User: What surface does this antibody Fv cover on its target, tubulin polymerization promoting protein family member 2 from Sauria?

Target: MMSELEKAFHKFAMYGDTAATGNDMTGKNFSKMLKDCGVMDGKAVTSTDVDIVFNKVKTKGARTINFAEFQQAMKELCGKRFKGKSPEEALQAVYALMEGKEPANVGVPNPAPLTSLPQHQISLPSQIHRLPQGTV

Starting design: VH: QVQLVQSGAEVKKPGASVKVSCKASGYLSTTDRINWMRQAPGQGLEWMGWIKLKDGGTTYADKFQGRVTFTLDTSISTAYMELSRLRSDDTAVYYCARGAFLSGLLLLLKWGQGTLVTVSS VL: DVVMTQSPLSLPVTLGQPASISCRSSQSLVESDGHDYLHWYLQKPGQSPQLLIYLAEFLRWGVPDRFSGSGSGTDFTLKISRVEAEDVGVYYCMQSLQTPLTFGQGTKLEIK

Predicted starting complex, target first:
Amino acid sequence: MMSELEKAFHKFAMYGDTAATGNDMTGKNFSKMLKDCGVMDGKAVTSTDVDIVFNKVKTKGARTINFAEFQQAMKELCGKRFKGKSPEEALQAVYALMEGKEPANVGVPNPAPLTSLPQHQISLPSQIHRLPQGTV
Amino acid sequence: QVQLVQSGAEVKKPGASVKVSCKASGYLSTTDRINWMRQAPGQGLEWMGWIKLKDGGTTYADKFQGRVTFTLDTSISTAYMELSRLRSDDTAVYYCARGAFLSGLLLLLKWGQGTLVTVSS
Amino acid sequence: DVVMTQSPLSLPVTLGQPASISCRSSQSLVESDGHDYLHWYLQKPGQSPQLLIYLAEFLRWGVPDRFSGSGSGTDFTLKISRVEAEDVGVYYCMQSLQTPLTFGQGTKLEIK
């Protein structure tokens, strides 16, 4: 029987991937999950912390993490997110943020997202955006 | 987003002491450590030690043990490095840096602007 | 103490050409977690150092992908696939496996 945490993991692991099985999570979807669920709050747990822990827990040479590695990442982050709690309480508090969650839709984030509209670029999803004119 | 602002340049005579301050603005985790490095003119970087934000615990590189003291004043978010019995070869730029500590990994993510200390007769 | 040795110490490069910097440690930098605790910093002219690469191979967020790190144990390499003007500065490897934390001597990259 799959826990509510593991169900949430698989939903985020499948985000934006038409062929995904949900068993392995990319760094991009890991960061999205922690942001959407509020584990990454930009203050106690930053995007830098999230990137570091992803690389630290993944198998060397891999580009994804499995659920066990995801759980290890939460063990490494929980004390930063919930200071003043015991390790066990901090871990449960992090899990409580994520249980039952699903990926938020891209483009119009649910909070005050319309104010964050940069000059909306037509997304060229697979490309790393170098400066467009041959400056590179 | 953390900024570290250090005190201004100092000129000292041999045998004197210098105290460099490092004021943090923005959030620092209690798991962070303030690290101190120095860089002599035209030379590379040398780690001097750290002080833990959690409890003020210090570690000094052996070369500086007995001459350097790190302290914290948490009320004004400021770390201090004091180096005593100065010699001419202590002339260097001194840096503080935020050491983010995560599961045994220390990364020096943000550095102060540096403080030039000149020791001359 | 772990001694870190860089080569070359001076690296003049033509714009758009590749660059490679070697770092060797006096002992293995592998921790029990399987990672090499070897990091690369760049000090641009007039600036404080900034982290580029951590755990030998991972780019810090915002670092261009023309940078890469490789190696394990005692032998590490930083590469730039095509050097740009903003890459000028002094590159340091640094180990954080044990105290004292130690840096390589630095490699000064210049455009010739």
């Amino acid at each position: 029987m799959m826990s509510e945490l593991e169900k949430a993991f698989h939903k985020f692991a499948m985000y934006g991937d038409t062929a995904a099985t949900g068993n392995d999570m990319t760094g991009k979807n890991f960061s999205k999950m922690l942001k959407d669920c509020g584990v990454m709050d930009g203050k106690a747990v930053t995007s830098t912390d999230v990137d570091i822990v992803f690389n630290k827990v993944k198998t060397k040479g891999a580009r994804t993490i499995n659920f066990a590695e995801f759980q290890q990442a939460m063990k490494e982050l929980c004390g930063k997110r919930f200071k003043g709690k015991s390790p066990e309480e901090a871990l449960q508090a992090v899990y409580a943020l994520m249980e039952g969650k699903e990926p938020a839709n891209v483009g119009v984030p649910n909070p005050a997202p319309l104010t964050s509209l940069p000059q909306h670029q037509i997304s060229l999803p697979s490309q790393i955006h170098r400066l467009p004119q041959g400056t590179v | 987003q953390v900024q570290l602002v250090q005190s201004g340049a100092e000129v000292k005579k041999p045998g004197a002491s210098v105290k460099v301050s490092c004021k943090a603005s923005g959030y620092l985790s209690t798991t962070d450590r303030i690290n101190w490095m120095r860089q002599a003119p035209g030379q590379g970087l040398e780690w001097m030690g750290w002080i833990k934000l959690k409890d003020g615990g210090t570690t000094y590189a052996d070369k500086f043990q007995g001459r350097v003291t790190f302290t914290l004043d948490t009320s004004i978010s400021t770390a201090y490095m004091e180096l005593s019995r100065l010699r001419s070869d202590d002339t260097a730029v001194y840096y503080c840096a935020r050491g983010a500590f995560l599961s045994g990994l220390l990364l020096l993510l943000k550095w102060g602007q540096g403080t030039l200390v000149t020791v001359s007769s | 103490d772990v001694v870190m040795t860089q080569s070359p110490l001076s690296l003049p490069v033509t714009l758009g050409q590749p660059a490679s910097i070697s770092c060797r440690s006096s002992q293995s930098l592998v921790e029990s977690d399987g990672h090499d605790y070897l990091h690369w910093y760049l000090q641009k002219p007039g600036q404080s150092p900034q982290l580029l690469i951590y755990l030998a191979e991972f780019l810090r967020w915002g670092v261009p992908d023309r940078f890469s790190g490789s190696g394990s144990g005692t032998d590490f390499t930083l590469k730039i696939s095509r050097v740009e003007a903003e890459d000028v500065g002094v590159y340091y490897c640094m180990q954080s496996l044990q105290t004292p934390l130690t840096f390589g001597q630095g490699t000064k990259l210049e455009i010739k």

Expert: It covers a lysine-rich patch of helices and loops around target Ile52 and Val53. All structures and binding effects here are computed, with no experimental measurement behind them. HC and LC mark the binder's heavy and light chains, and numbering runs sequentially along each chain.

User: Give me a call on LC Tyr54Asn: keep, cut, or indifferent?

Expert: Cut; predicted binding worsens greatly. This framework tyrosine rests against target Ile52 and hydrogen-bonds to target Asn55. The mutant has no reliable pose, so its contacts are unknown, but asparagine is probably too small to do both jobs.

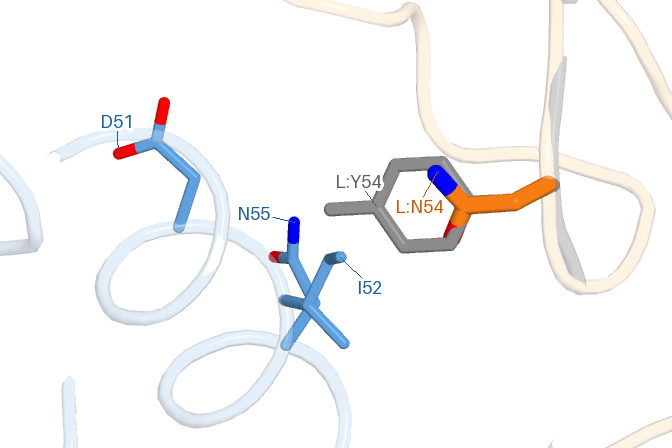
LC Tyr54Asn is overlaid on the earlier pose, with the old side chain gray, the new one orange, and target Asp51, Ile52 and Asn55 blue. In every panel, a dashed line is a polar contact in that particular model; the text follows the consensus of the predictions, so the two can differ.

User: Does HC Thr30Asp + LC His35Asn strengthen or weaken the complex?

Expert: It is predicted to strengthen it, making this mutant the incumbent, the best design so far and the base for further mutations. HC 30, in CDR-H1, only grazes target Lys83 before and after. In CDR-L1, LC Asn35 retains the histidine's hydrogen bond to the target Lys56 backbone without its packing. LC Glu57 also gains a salt bridge to target Lys60. Neither mutation can be credited alone.

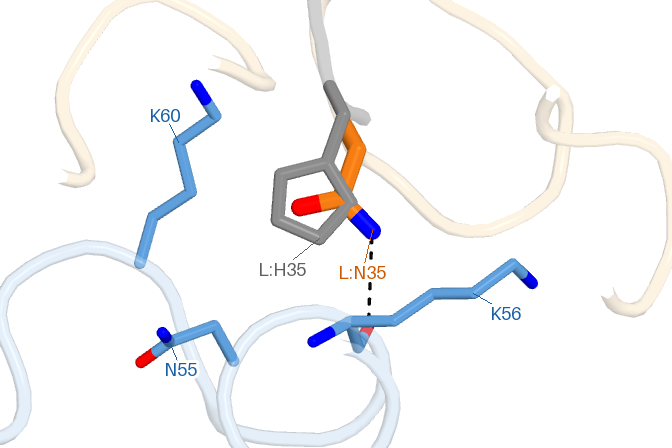
LC His35Asn is shown with target Asn55, Lys56 and Lys60.

User: In what direction, if any, would HC Thr31Glu + LC Asp33His move binding?

Expert: Downward, in the prediction. HC Thr31 hydrogen-bonds to target Lys80, and LC Asp33 forms a salt bridge with target Lys56. Neither replacement holds a stable contact, and the bridge from LC Glu57 to target Lys60 also disappears. Any of these losses could contribute.

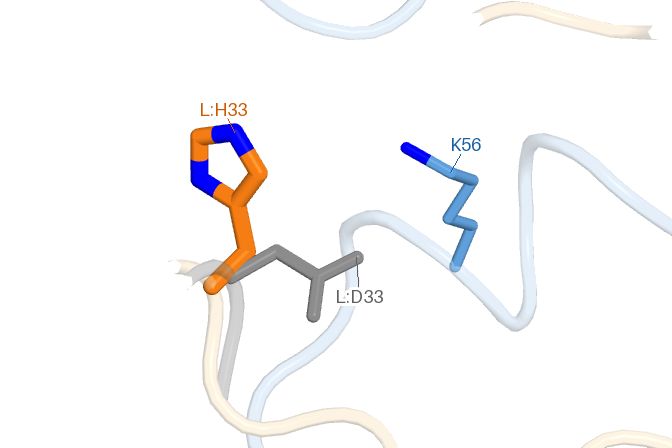
LC Asp33His is shown with target Lys56.

User: Should HC Ser103Trp + LC Gly34Asp be kept or cut?

Expert: Cut; modelled binding worsens. In CDR-H3, HC Ser103 has a backbone hydrogen bond with target Lys56 and both bonds to and packs against target Glu76. Tryptophan retains only the packing, while LC 34 still just brushes target Lys60. The binder shifts, perhaps to accommodate the bulky ring, and HC Ser29 gains a hydrogen bond to target Lys80.

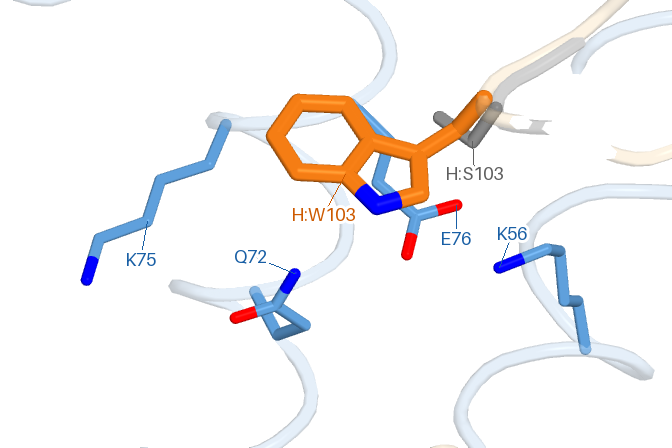
HC Ser103Trp is shown with target Lys56, Gln72, Lys75 and Glu76.

User: Does LC Phe58His strengthen or weaken the complex?

Expert: Neither, by the prediction, so the incumbent stands. This CDR-L2 phenylalanine lies against target Asn55 and Lys58; histidine contacts only the former, adding a hydrogen bond. The pose shifts: LC Gly71 gains a backbone hydrogen bond with target Lys60, but LC Glu57 loses its salt bridge and HC Tyr27 its bond to target Lys83. The changes may cancel.

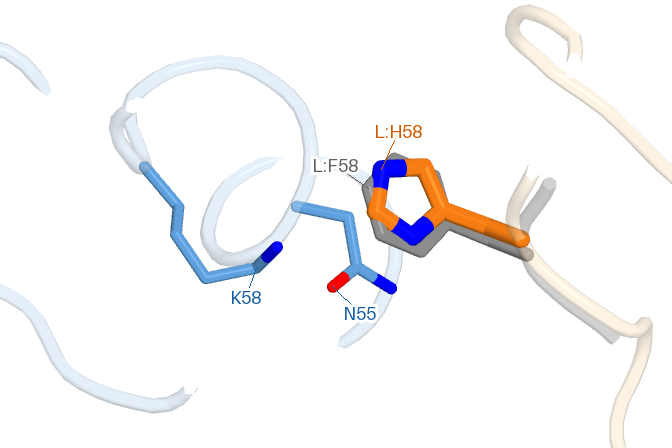
LC Phe58His is shown with target Asn55 and Lys58.

User: Which way, if any, would HC Ser103Thr move binding?

Expert: Predicted binding stays put, and serine remains. Threonine still sits against target Glu76 but lacks serine's hydrogen bonds, which suggests those bonds contribute little.

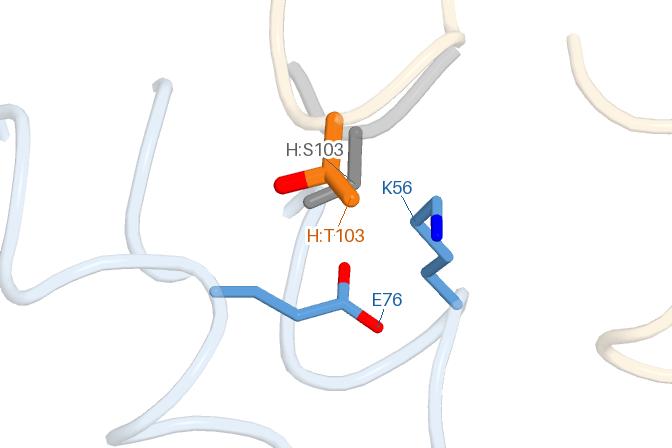
HC Ser103Thr is shown with target Lys56 and Glu76.

User: Your call on LC Phe58Asn: keep, cut, or indifferent?

Expert: Keep; predicted binding improves, giving a new incumbent. Asparagine stays against target Asn55 and replaces the ring's packing on target Lys58 with a hydrogen bond. LC Glu57 switches its salt bridge from target Lys60 to Lys58, LC Tyr54 settles against target Asn55, and HC Ser29 bonds to target Lys80. A compact amide seems to suit this polar spot.

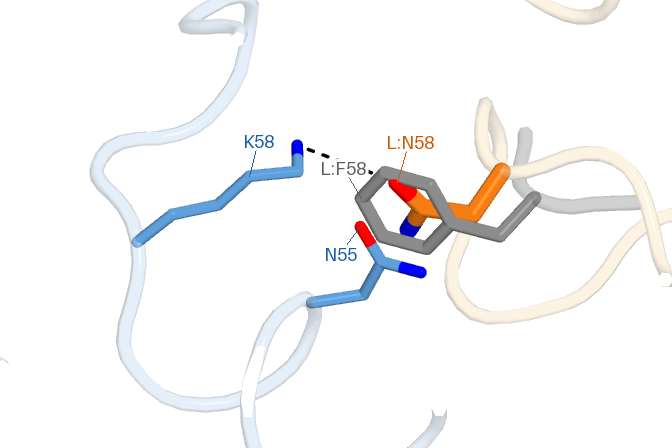
LC Phe58Asn is shown with target Asn55 and Lys58.

User: Does HC Leu102Tyr strengthen or weaken the complex?

Expert: It strengthens the modelled complex and joins the incumbent. This CDR-H3 leucine covers target Ile52 and Val53. Tyrosine preserves that, extends to target Asp49 and Lys80, and hydrogen-bonds to the aspartate. Its ring and hydroxyl plausibly match a hydrophobic patch with a charged rim. HC Leu109 also reaches target Ile52, and target Lys80 trades its bond with HC Ser29 for one with the HC Phe101 backbone.

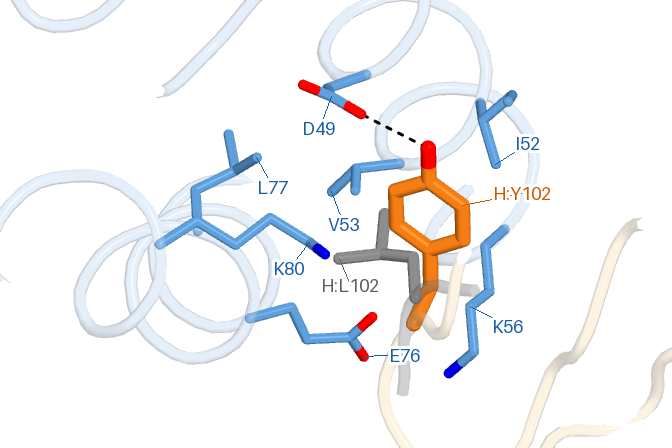
HC Leu102Tyr is shown with target residues including Asp49, Ile52, Val53 and Lys80.

User: In what direction would LC Gly34Asn move binding?

Expert: No direction; computed binding holds level, and glycine stays. It barely reaches target Lys60 and asparagine finds no lasting partner, so little seems at stake.

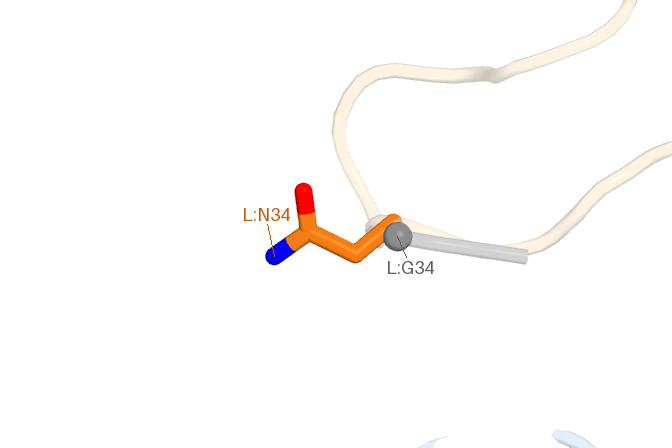
LC Gly34Asn is shown with no target residue near enough to draw.

User: Keep, cut, or indifferent on HC Tyr102Arg?

Expert: Cut; predicted binding worsens sharply. Arginine makes a salt bridge with target Asp49 but abandons target Ile52 and Val53 and puts positive charge beside target Lys80, which loses its bond to HC Phe101. Lost packing and repulsion probably outweigh both that bridge and a new one from HC Asp30 to target Lys83.

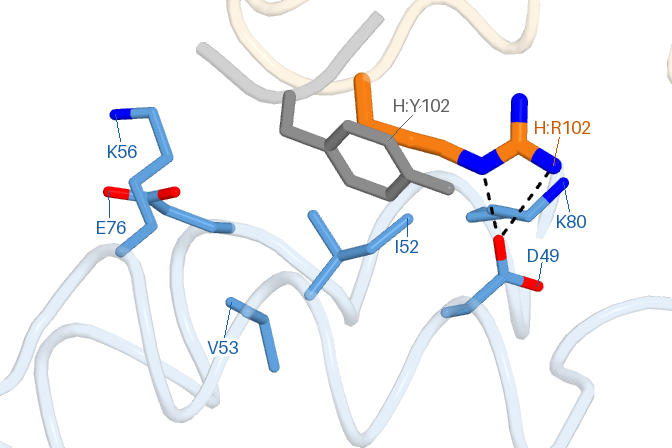
HC Tyr102Arg is shown with target residues including Asp49, Ile52, Val53 and Lys80.

User: Is the complex stronger or weaker with HC Phe101Tyr?

Expert: Neither, as modelled, so phenylalanine stays. Both residues bond to target Lys80 through the backbone, which needs no added hydroxyl.

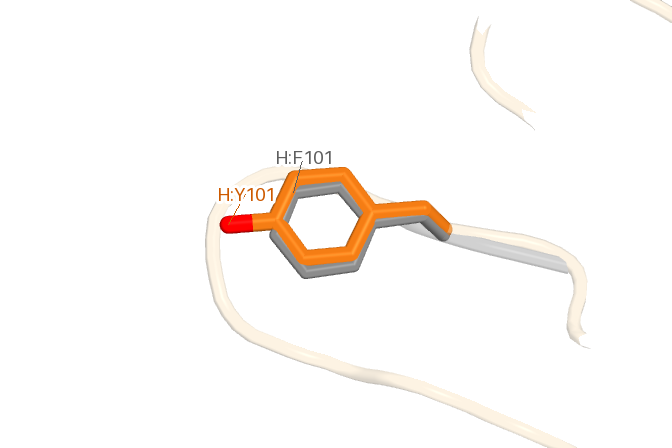
HC Phe101Tyr is shown with no target residue in drawing range.

User: Where would LC Asn58Leu move binding?

Expert: Downward, by the prediction. Leucine still touches target Asn55, but its side chain cannot hydrogen-bond to target Lys58. The LC Glu57 salt bridge goes too, as does packing by LC Tyr54 on target Asn55 and HC Leu109 on target Ile52. Since leucine and asparagine are similar in size, polarity likely matters here.

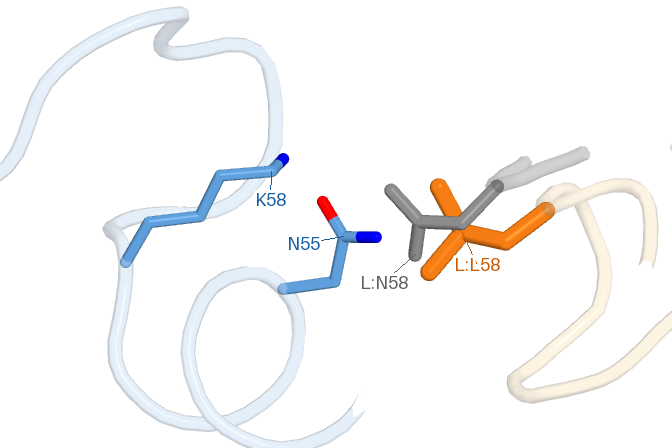
LC Asn58Leu is shown with target Asn55 and Lys58.

User: What is the call on HC Tyr102Glu + LC Glu57Asn?

Expert: Cut; expected binding is far worse. HC Glu102 gives up tyrosine's contacts and merely skims target Gly79 and Lys80, possibly repelled by target Asp49. LC Asn57 loses the bridge to target Lys58, the packing on target Lys60 and a hydrogen bond to the target Gly61 backbone. The pose shifts, leaving target Lys80 near the like-charged HC Arg98 and without its bonds to HC Thr31 and Phe101. The blame cannot be divided between the mutations.

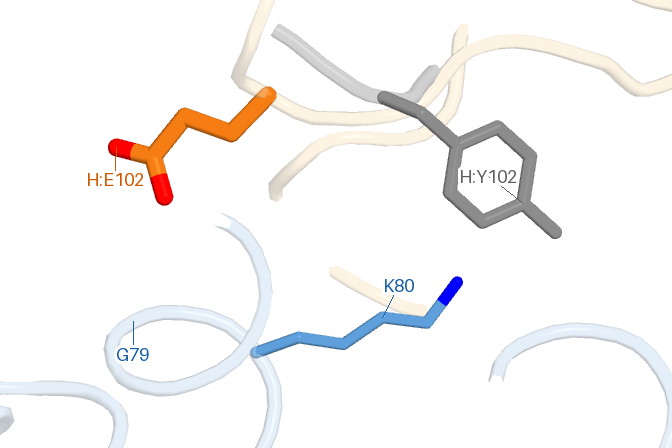
HC Tyr102Glu is shown with target Gly79 and Lys80, the old binder overlaid on the new pose.

User: Does LC Gly34Glu strengthen or weaken the complex?

Expert: It is predicted to do neither and is not carried forward. Like glycine, glutamate hardly touches target Lys60, despite their opposite charges.

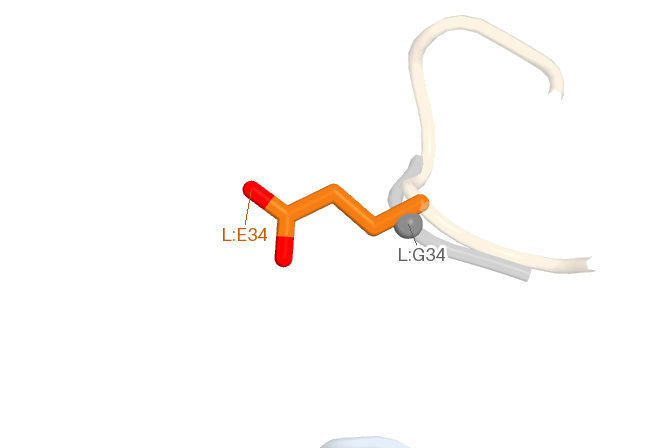
LC Gly34Glu is shown with no target residue close enough to appear.

User: In what direction, if any, would HC Tyr102Lys move binding?

Expert: Steeply downward, as computed. Lysine bridges to target Asp49 and still touches target Ile52, but loses target Val53 and brings like charge near target Lys80. The binder shifts, detaching HC Tyr27 from target Lys43 and Ala44, and HC Thr31 from target Lys80. As with arginine, a salt bridge seems a poor substitute for the ring.

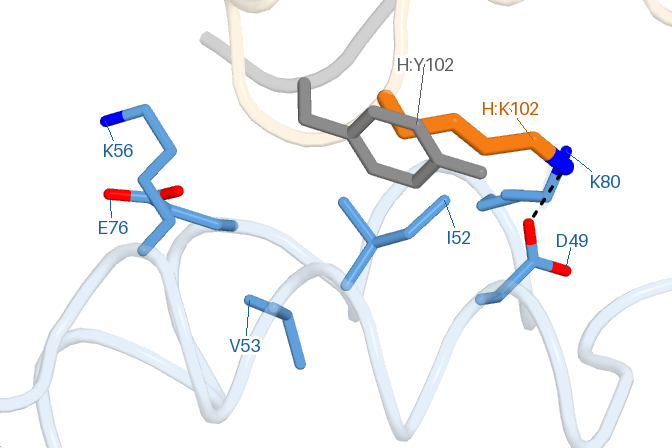
HC Tyr102Lys is shown with target residues including Asp49, Ile52, Val53 and Lys80.

User: Give me a call on HC Phe101Asp: keep, cut, or indifferent?

Expert: Indifferent; predicted binding is flat, and the incumbent stands. The backbone bond to target Lys80 survives even this change, so the side chain appears to matter little.

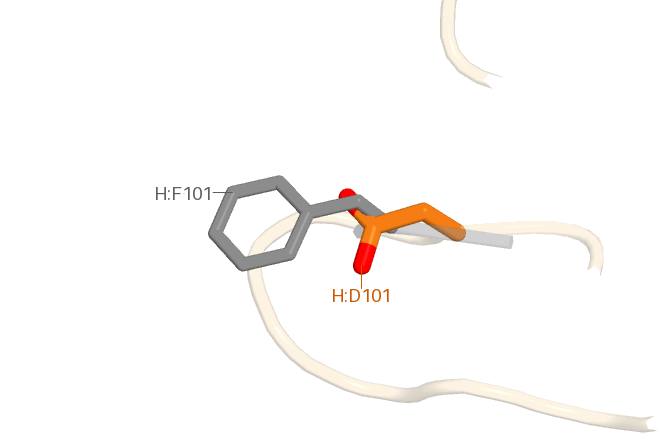
HC Phe101Asp is shown with no target residue near enough to draw.

User: Which design is best overall, and what does this target want?

Expert: The best carries HC Thr30Asp + HC Leu102Tyr + LC His35Asn + LC Phe58Asn. It is predicted to bind far better than the start, with a confidently modelled interface.

Its sequence: VH: QVQLVQSGAEVKKPGASVKVSCKASGYLSDTDRINWMRQAPGQGLEWMGWIKLKDGGTTYADKFQGRVTFTLDTSISTAYMELSRLRSDDTAVYYCARGAFYSGLLLLLKWGQGTLVTVSS VL: DVVMTQSPLSLPVTLGQPASISCRSSQSLVESDGNDYLHWYLQKPGQSPQLLIYLAENLRWGVPDRFSGSGSGTDFTLKISRVEAEDVGVYYCMQSLQTPLTFGQGTKLEIK

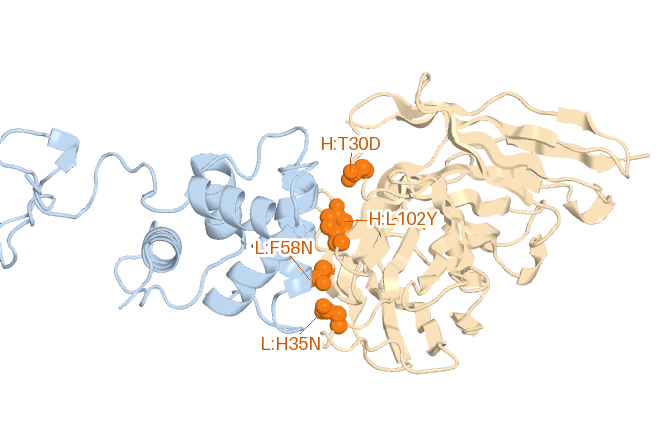
The whole final complex is shown with the target pale blue, the binder pale orange and the mutated side chains as orange spheres.

The predictions favor tyrosines at HC 102 and LC 54, each covering target Ile52 while hydrogen-bonding to a polar neighbor, and a small amide at LC 58. Around these, the favored design meets target lysines with LC Asp33, Asp36 and Glu57 and HC Thr31, although no mutant isolates their contributions. HC 101 and LC 34 tolerate the single mutations tried, and HC 103 accepts serine or threonine.

The predictions argue against charge at HC 102, asparagine at LC 54, hydrophobic residues at LC 58 and, less certainly, bulk at HC 103. Even on this lysine-rich surface, they favor a well-placed polar contact over simply adding negative charge.